# Elongation Factor Tu: Worked Questions on a Minibinder

The target is elongation factor Tu from Luteimonas, possibly one domain of it: MRADIRACVHLRAQSEGGRRSAVFNHYRPNVRFLGTDGEAVATALCALRFDAEGPVEPGSTVAAHLKCEAPVALEDGSAFVLVEGGRDVGGGVVVLPPA

The starting minibinder: SPYTKKDIKKLKKYLKKMEKILEEIKKDPKKYKKNKKKFNKVLNKFYNVIASALGIDPAEMMPHRIRGVDLPDLPEIAEAIIKDAKVVVRKAKQ

Modelled complex:
């Protein structure tokens, strides 16, 4: 409903093809949201704010907030991929508060 | 630490400049566009020191840069960026 989305985010390790450096707050990748069949249903540029004490290293799993520039219809547990220049650098799942 | 003494000095300098610009943003909202541009310029220099020291392509920092996008929450975003920058400086000295 809103563009401010809570999620659990995993950055791929460098050894798995992820970033070579940490991400900072206001990280703005393309976010490819997936349907239940694993197909992309929407892509949006989203600003991430991490629930972390500092920059988040590749290979880490961290809670985050996403604020997307376009509306995205999402459900609890919706999966997504973080994309930089066509490259998959991580992903996550949407975590909606209980109803 | 992959950072030289010169790198750490630059990181500290740019961090202090960012903190000063944030205070100007808070005090004088009428100069929002000018101060956003100043903050972003210093931030890019800060990121370039990181990229150079780590031996990575500066393009890898591009997703963190403040661009021409309208950011109504700029003070909050700048505070979060400065918080991360402080951690970088602290760890660089180790």
């Amino acid at each position: 409903m809103r563009a401010d989305i809570r999620a659990c985010v995993h950055l791929r390790a460098q050894s798995e093809g992820g970033r070579r450096s940490a991400v900072f707050n206001h990280y703005r990748p393309n976010v490819r949201f997936l349907g239940t069949d694993g197909e992309a249903v929407a892509t949006a540029l989203c600003a991430l704010r991490f629930d972390a004490e500092g920059p988040v290293e590749p290979g880490s799993t961290v809670a985050a907030h996403l604020k997307c520039e376009a509306p995205v219809a999402l459900e609890d547990g919706s999966a997504f991929v973080l994309v930089e220049g066509g490259r998959d650098v991580g992903g996550g799942v949407v975590v909606l508060p209980p109803a | 630490s992959p950072y030289t003494k010169k790198d750490i000095k630059k990181l500290k300098k740019y961090l202090k400049k960012m903190e000063k610009i944030l205070e100007e943003i808070k005090k004088d909202p009428k100069k929002y566009k000018k101060n956003k541009k100043k903050f972003n310029k210093v931030l890019n220099k800060f990121y370039n020191v990181i990229a150079s020291a780590l031996g990575i392509d500066p393009a890898e920092m591009m997703p963190h840069r403040i661009r021409g996008v309208d950011l109504p929450d700029l003070p909050e975003i700048a505070e979060a960026i400065i918080k991360d920058a402080k951690v970088v400086v602290r760890k660089a000295k180790q």

Every structure here is a computer model, and every binding outcome is a score computed from such models, not a laboratory measurement.

## Candidate 1: I56V

Please excuse the basic question, but what is I56V, in the loop before helix 3, predicted to do to affinity for the target?

Prediction: It raises it. Binder Ile56 rests against the target's Arg20, and Val56 does the same with one carbon fewer. Valine is still nonpolar, so the character of the contact is kept, but the contacts alone do not explain the gain. Val56 is carried forward into the best design so far.

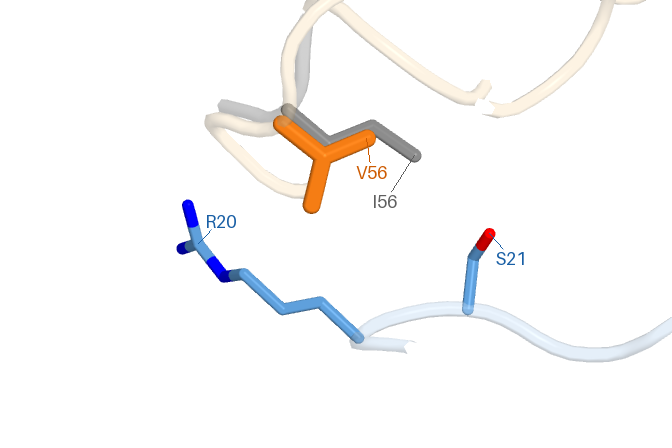
I56V, with the old side chain in gray, the new one in orange and the target's Arg20 and Ser21 in blue. Here and below, any dashes link polar atoms that lie close in one sampled model; the description keeps to bonds found in a majority of the models.

## Candidate 2: V69A + D84N

True or false: compared with the best design so far, V69A + D84N is predicted to change binding to the target very little.

Prediction: False; binding deteriorates badly. Binder Val69, in a loop, has only a slight contact with the target's His26. Asp84, on helix 4, does more: it touches the target's Phe24, Gly54 and Pro55, and its side chain hydrogen-bonds to Asn25, backbone included. The model of the mutant is too uncertain to show what replaces these contacts. Asparagine is about the same size as aspartate but uncharged, so the lost charge may matter; the pair cannot be separated here. Neither mutation is kept.

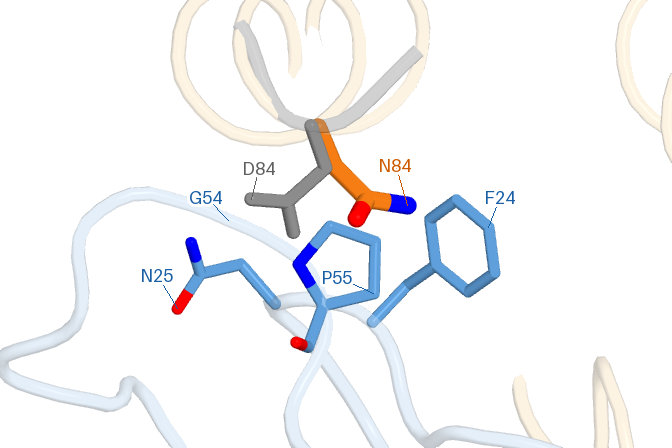
D84N, laid onto the earlier design's pose, near the target's Phe24, Asn25, Gly54 and Pro55.

## Candidate 3: P63N + H64A

If you have time, could you check for me whether P63N + H64A, in the loop after helix 3, is predicted to give the target a stronger partner than the best design so far?

Prediction: No, a much weaker one. Asn63 keeps what Pro63 had: contact with the target's Tyr27 and a backbone-to-backbone hydrogen bond with Arg28. His64 touches the target's Val23, Phe24 and Tyr27, and its side chain hydrogen-bonds to the backbone of Phe24; Ala64 keeps only contact with Phe24. Alanine has no polar group to replace that hydrogen bond, which probably contributes to the loss, though the mutations came together. Both are dropped.

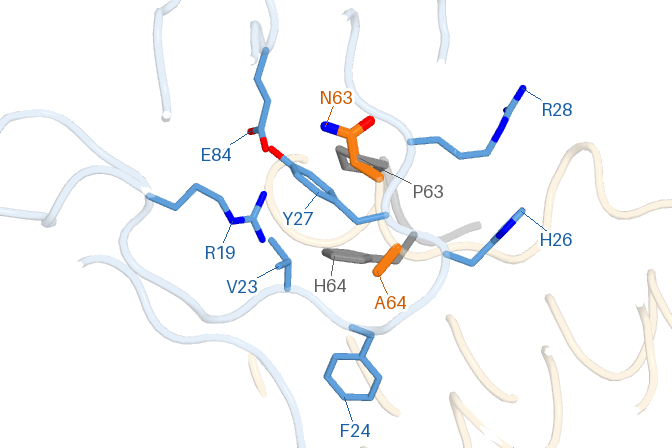
H64A and P63N, with target residues including Phe24, Tyr27 and Arg28.

## Candidate 4: R65N + G68D

What, if I may ask something simple, is R65N + G68D predicted to do to affinity for the target?

Prediction: It raises it. Both positions lie in the loop between helices 3 and 4. Binder Arg65 only grazes the target's His26 and Arg28, and Asn65 does likewise. Gly68 has no steady contact, whereas Asp68 forms a salt bridge with the target's Arg28. Nearby, the binder's Val69 now rests against His26. Opposite charges attract, so Asp68 is a plausible source of the gain, but R65N may share in it. Both mutations are carried forward.

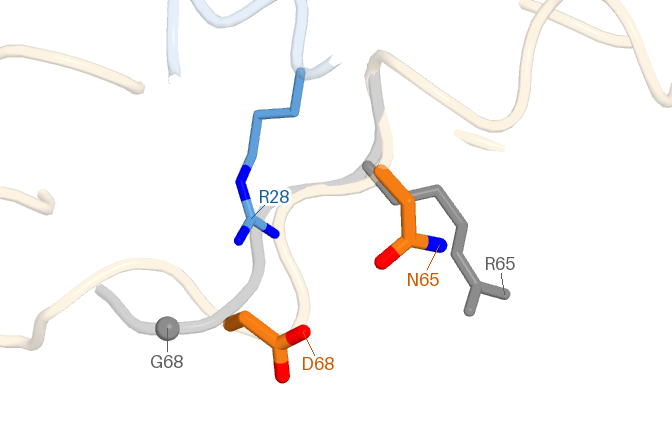
R65N and G68D beside the target's Arg28.

## Candidate 5: Y47L + H64A

True or false: set against the best design so far, Y47L + H64A is predicted to leave binding to the target almost unchanged.

Prediction: False; binding deteriorates greatly. On helix 2, Leu47 still touches the target's Phe24, as Tyr47 did. Ala64 is left with only faint contact with Phe24 and His26, without His64's hydrogen bond to the Phe24 backbone. Binder Glu60 also loses its salt bridge with the target's Arg19. The small, nonpolar alanine again looks like a poor stand-in for histidine, although this pair alone does not isolate it. The best design so far keeps Tyr47 and His64.

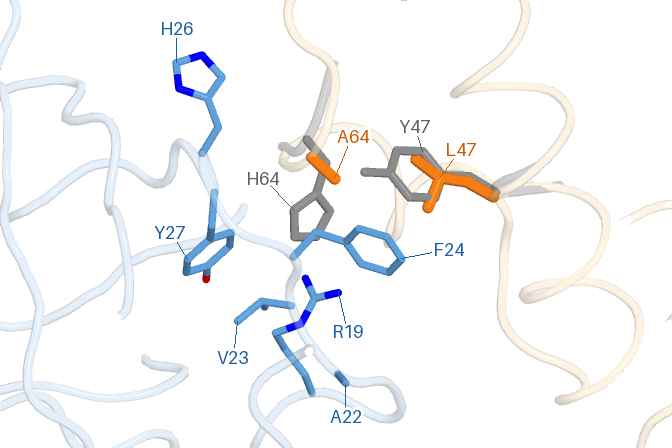
H64A and Y47L, with target residues including Val23, Phe24 and Tyr27.

## Candidate 6: I50E + I81V

Could you check, when you have a moment, whether I50E + I81V is predicted to make a stronger partner for the target than the best design so far?

Prediction: No, a far weaker one. Binder Ile50, on helix 2, lies against the target's Phe24; Glu50 only brushes it. On helix 4, Ile81 has a slight contact with Asn25, and Val81 has slight contacts with Phe24 and Asn25. Binder Met61 also loses its contact with Phe24. A charged side chain is a poor match for an aromatic ring, so I50E is the likelier cause, but the pair leaves that unproven. Neither mutation is kept.

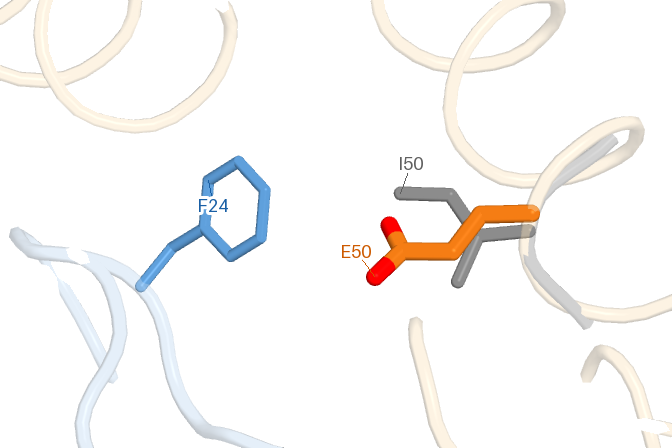
I50E beside the target's Phe24.

## Candidate 7: D84E

A basic question, with apologies: what does D84E, on helix 4, do to predicted affinity for the target?

Prediction: It reduces it. Glu84 keeps every contact of Asp84, including the side-chain hydrogen bonds to the target's Asn25 and its backbone, and adds a contact with Asn25. The charge is unchanged and the side chain is one carbon longer. That extra length may fit less well, but the contacts do not show why. As the only mutation here, D84E carries the loss by itself, and Asp84 stays.

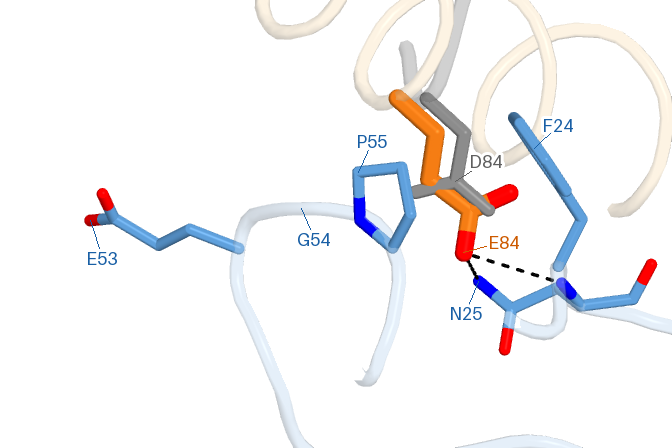
D84E, with the target's Phe24, Asn25, Glu53, Gly54 and Pro55.

## Candidate 8: V56L + D84E

True or false: V56L + D84E is predicted to bind the target about as well as the best design so far.

Prediction: False; binding becomes far worse. Val56 touches the target's Arg20, and Asp84 holds Asn25 while touching Phe24, Gly54 and Pro55. No trustworthy arrangement is modelled for the mutant, so its contacts cannot be read. D84E alone costs less against this same design, which suggests that V56L, or the combination, adds to the harm. Leucine is larger than valine, and the extra bulk may be unwelcome. Val56 and Asp84 both remain.

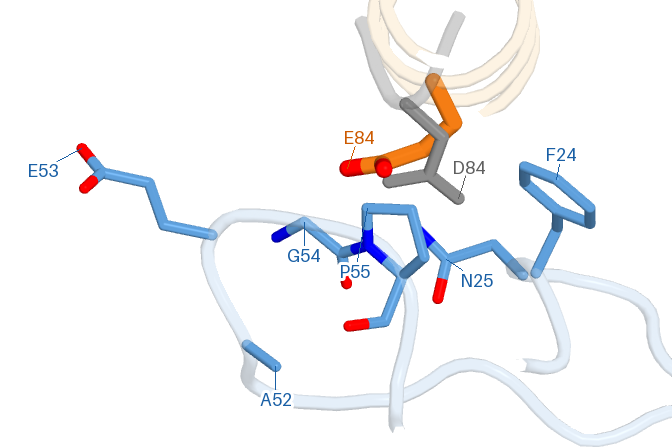
D84E in this candidate, with target residues including Phe24, Asn25 and Pro55.

## Candidate 9: H64V + I77Y

Would you mind checking whether H64V + I77Y is predicted to give the target a stronger partner than the best design so far?

Prediction: No, a much weaker one. His64 touches the target's Val23, Phe24 and Tyr27 and hydrogen-bonds to the Phe24 backbone; Ile77, on helix 4, rests on His26. The mutant's pose is too unsure to say which contacts survive. Valine cannot make a side-chain hydrogen bond, which may be part of the problem, but the larger, polar Tyr77 could be at fault too. Both mutations are set aside.

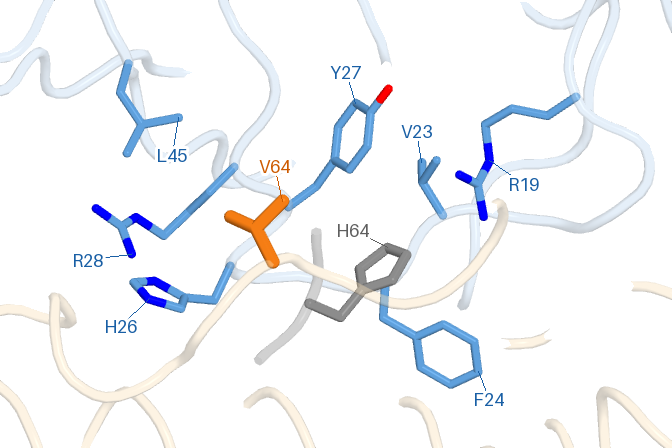
H64V, laid onto the earlier design's pose, with target residues including Val23, Phe24 and Tyr27.

## Candidate 10: P63K

Forgive a simple question, but what is P63K predicted to do to affinity for the target?

Prediction: It leaves it about the same. Lys63 keeps Pro63's contacts with the target's Tyr27 and Glu84, and the backbone-to-backbone hydrogen bond with Arg28. Binder Glu60 loses its salt bridge with the target's Arg19, yet the overall prediction hardly moves. Since the hydrogen bond runs through the backbone, the identity of this side chain may matter little. Pro63 stays in the best design so far.

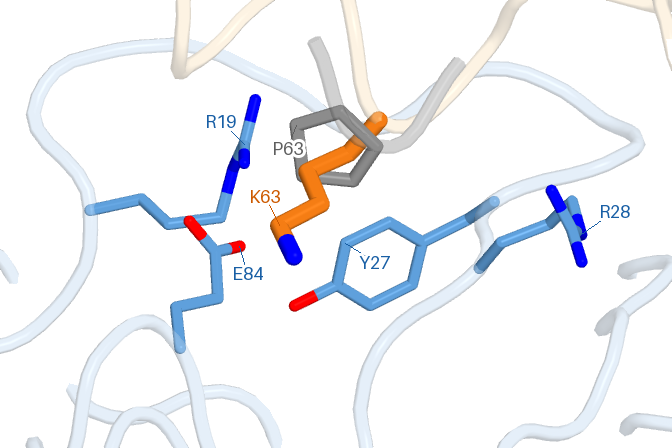
P63K, with the target's Arg19, Tyr27, Arg28 and Glu84.

## Candidate 11: V42A + Y47L

True or false: compared with the best design so far, V42A + Y47L is predicted to make little difference to binding.

Prediction: False; binding improves. Both positions are on helix 2. Residue 42 has no steady contact with the target as valine or as alanine. Leu47 keeps Tyr47's contact with the target's Phe24, and binder Phe46 now touches that ring as well, while Met61 leaves it. Binder Asp68 gains a hydrogen bond to His26. Leucine is nonpolar and suits an aromatic neighbor, but credit for the gain is shared between the mutations. Ala42 and Leu47 are carried forward.

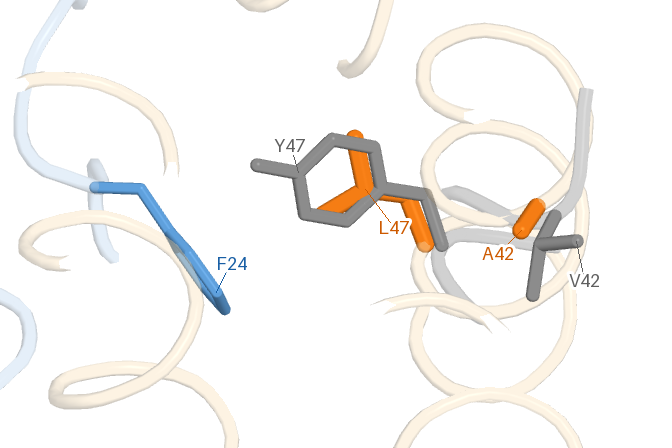
Y47L and V42A, with the target's Phe24.

## Candidate 12: L47F + A85M

Could I ask you to check whether L47F + A85M is predicted to give the target a stronger partner than the best design so far?

Prediction: No, an equivalent one. Phe47 still touches the target's Phe24, and on helix 4 Met85 turns Ala85's slight contact with that ring into a fuller one. Meanwhile, binder Phe46 and Ile50 lose their contacts with it. One set of nonpolar contacts seems to have been traded for another, which would fit the level result. Leu47 and Ala85 are retained.

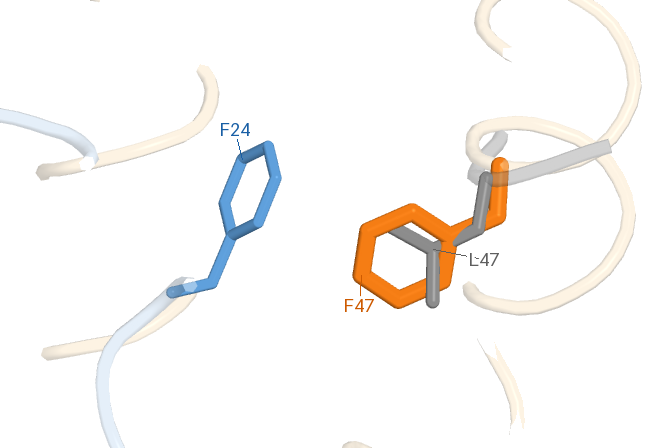
L47F beside the target's Phe24.

## Candidate 13: P63N + H64P

This may be elementary, but what is P63N + H64P predicted to do to affinity for the target?

Prediction: It reduces it sharply. Asn63 keeps contact with the target's Tyr27 but loses Glu84 and the backbone pairing with Arg28. Pro64 touches Phe24 and His26, without His64's contacts with Val23 and Tyr27 or its hydrogen bond to the Phe24 backbone. Proline's side chain cannot form such a bond, a likely part of the loss, though P63N may contribute. Pro63 and His64 stay.

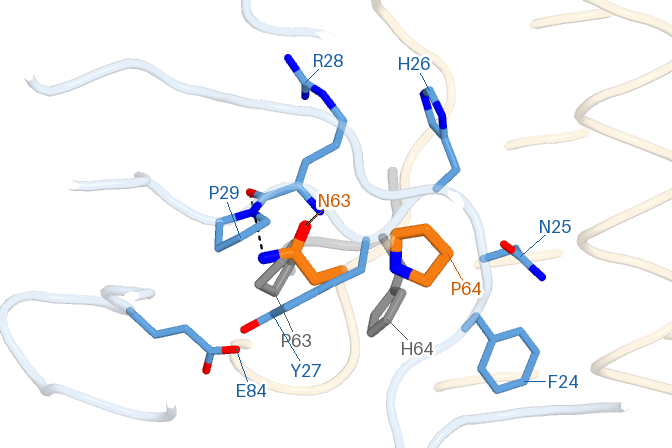
P63N and H64P, with target residues including Phe24, Tyr27, Arg28 and Glu84.

## Candidate 14: P63N + H64A, with Ala42 and Leu47 in place

True or false: on the best design so far, which now has Ala42 and Leu47, P63N + H64A is predicted to change binding very little.

Prediction: False; binding deteriorates greatly, as it did for this pair on the earlier design. Asn63 keeps Tyr27 and the backbone pairing with the target's Arg28, and even gains a hydrogen bond to Glu84. Ala64 has only faint contacts with Phe24, Asn25 and His26. Losing histidine's polar ring again seems the better explanation, but the two mutations remain tied together. Neither is kept.

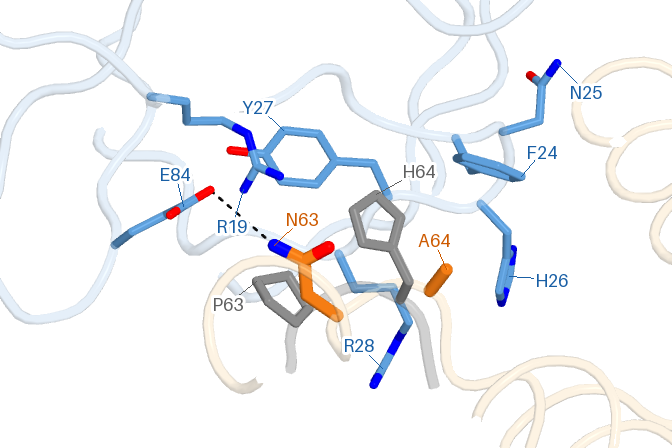
P63N and H64A, with target residues including Phe24, Tyr27, Arg28 and Glu84.

## Candidate 15: P63M

If time allows, could you see whether P63M is predicted to be a stronger partner for the target than the best design so far?

Prediction: No, an equivalent one. Met63 preserves the contacts with the target's Tyr27 and Glu84 and the backbone-to-backbone hydrogen bond with Arg28. Binder Glu60 loses its salt bridge with Arg19, again without a clear predicted cost. Like lysine, methionine leaves the backbone link intact, which may be why it is tolerated. Pro63 remains.

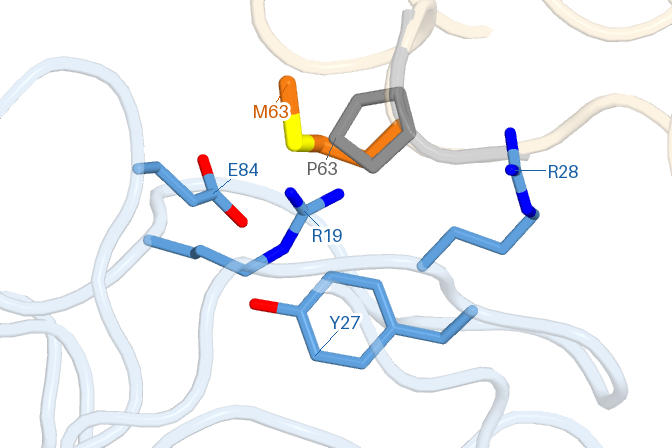
P63M, with the target's Arg19, Tyr27, Arg28 and Glu84.

## Candidate 16: D68L + A85V

A plain question, if you will: what is D68L + A85V predicted to do to affinity for the target?

Prediction: It leaves it about the same. Asp68 has a salt bridge with the target's Arg28 and a hydrogen bond to His26; Leu68 has no steady contact. Elsewhere, Val85 touches Phe24 more fully than Ala85 did, and binder Arg67 forms a salt bridge with the target's Glu69. These gains may offset the lost charge pairing. Asp68 and Ala85 stay.

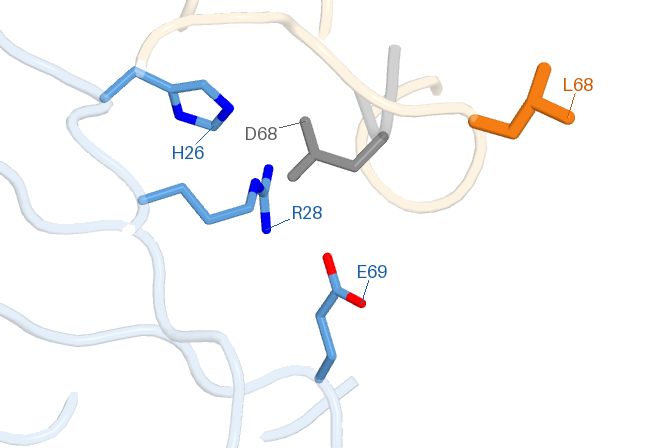
D68L, with the target's His26, Arg28 and Glu69.

## Candidate 17: I50M + I66G

True or false: I50M + I66G is predicted to leave binding to the target much as it is in the best design so far.

Prediction: False; binding becomes far worse. Met50 still touches the target's Phe24, while Gly66 loses Ile66's slight contact with His26. The larger changes are nearby: binder His64 loses Val23 and its hydrogen bond to the Phe24 backbone, and Glu60 loses its salt bridge with Arg19. Glycine is flexible and may unsettle this loop, but I50M cannot be cleared. Both isoleucines stay.

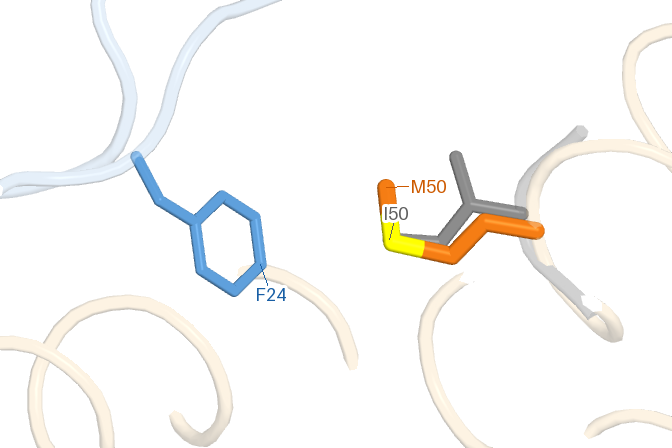
I50M beside the target's Phe24.

## Candidate 18: E76D

Could you check for me whether E76D, on helix 4, is predicted to give the target a stronger partner than the best design so far?

Prediction: No, an equivalent one. Glu76 forms a salt bridge with the target's Arg49; Asp76 makes no steady contact. Aspartate has the same charge but is one carbon shorter, so it may not reach. The level result suggests that this salt bridge adds little. Glu76 stays.

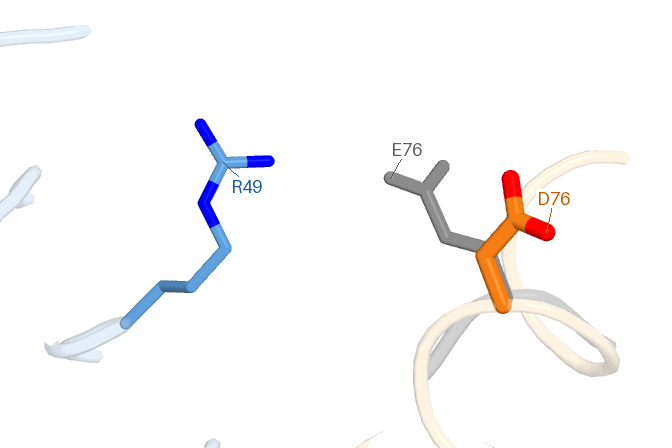
E76D, with the target's Arg49.

## The overall best design

The best design overall carries I56V, R65N, G68D, V42A and Y47L, and is predicted to bind far better than the start: SPYTKKDIKKLKKYLKKMEKILEEIKKDPKKYKKNKKKFNKALNKFLNVIASALGVDPAEMMPHNIRDVDLPDLPEIAEAIIKDAKVVVRKAKQ

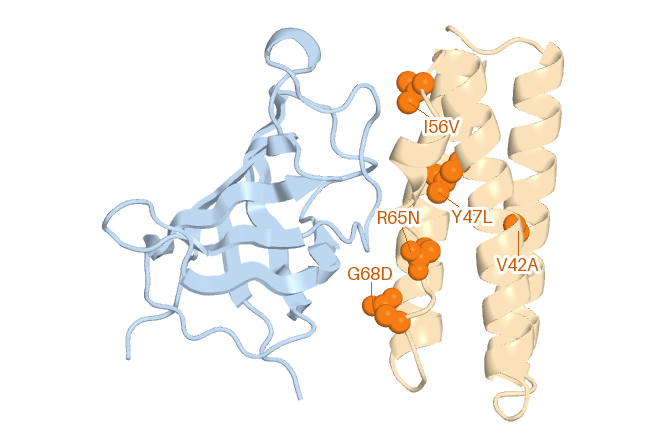
The whole final complex, with the target in pale blue, the binder in pale orange and the side chains that differ from the start as orange spheres.

## What this target wants from a binder

The predictions favor a binder built around the target's Phe24. Helix 2 should offer it nonpolar side chains: leucine or phenylalanine serves at 47, and isoleucine is best kept at 50, where glutamate and methionine both appeared in much weaker candidates, each with a partner mutation.

Position 64 favors histidine, which touches Phe24 and hydrogen-bonds to its backbone. Alanine, valine and proline all came with large predicted losses, though never alone. Position 84 favors aspartate, facing Asn25: glutamate alone is predicted to be worse, and asparagine fared badly alongside V69A.

At 56, valine is predicted to beat isoleucine against Arg20, while leucine is doubtful. At 63, proline, lysine and methionine are about equal, provided the backbone still pairs with Arg28. An acid at 68 can pair with Arg28, but its loss was tolerated alongside A85V. The acid at 76 likewise seems to add little through Arg49.

What to avoid, then, is charge against Phe24, loss of His64's hydrogen bond, and changes to Asp84, even conservative ones.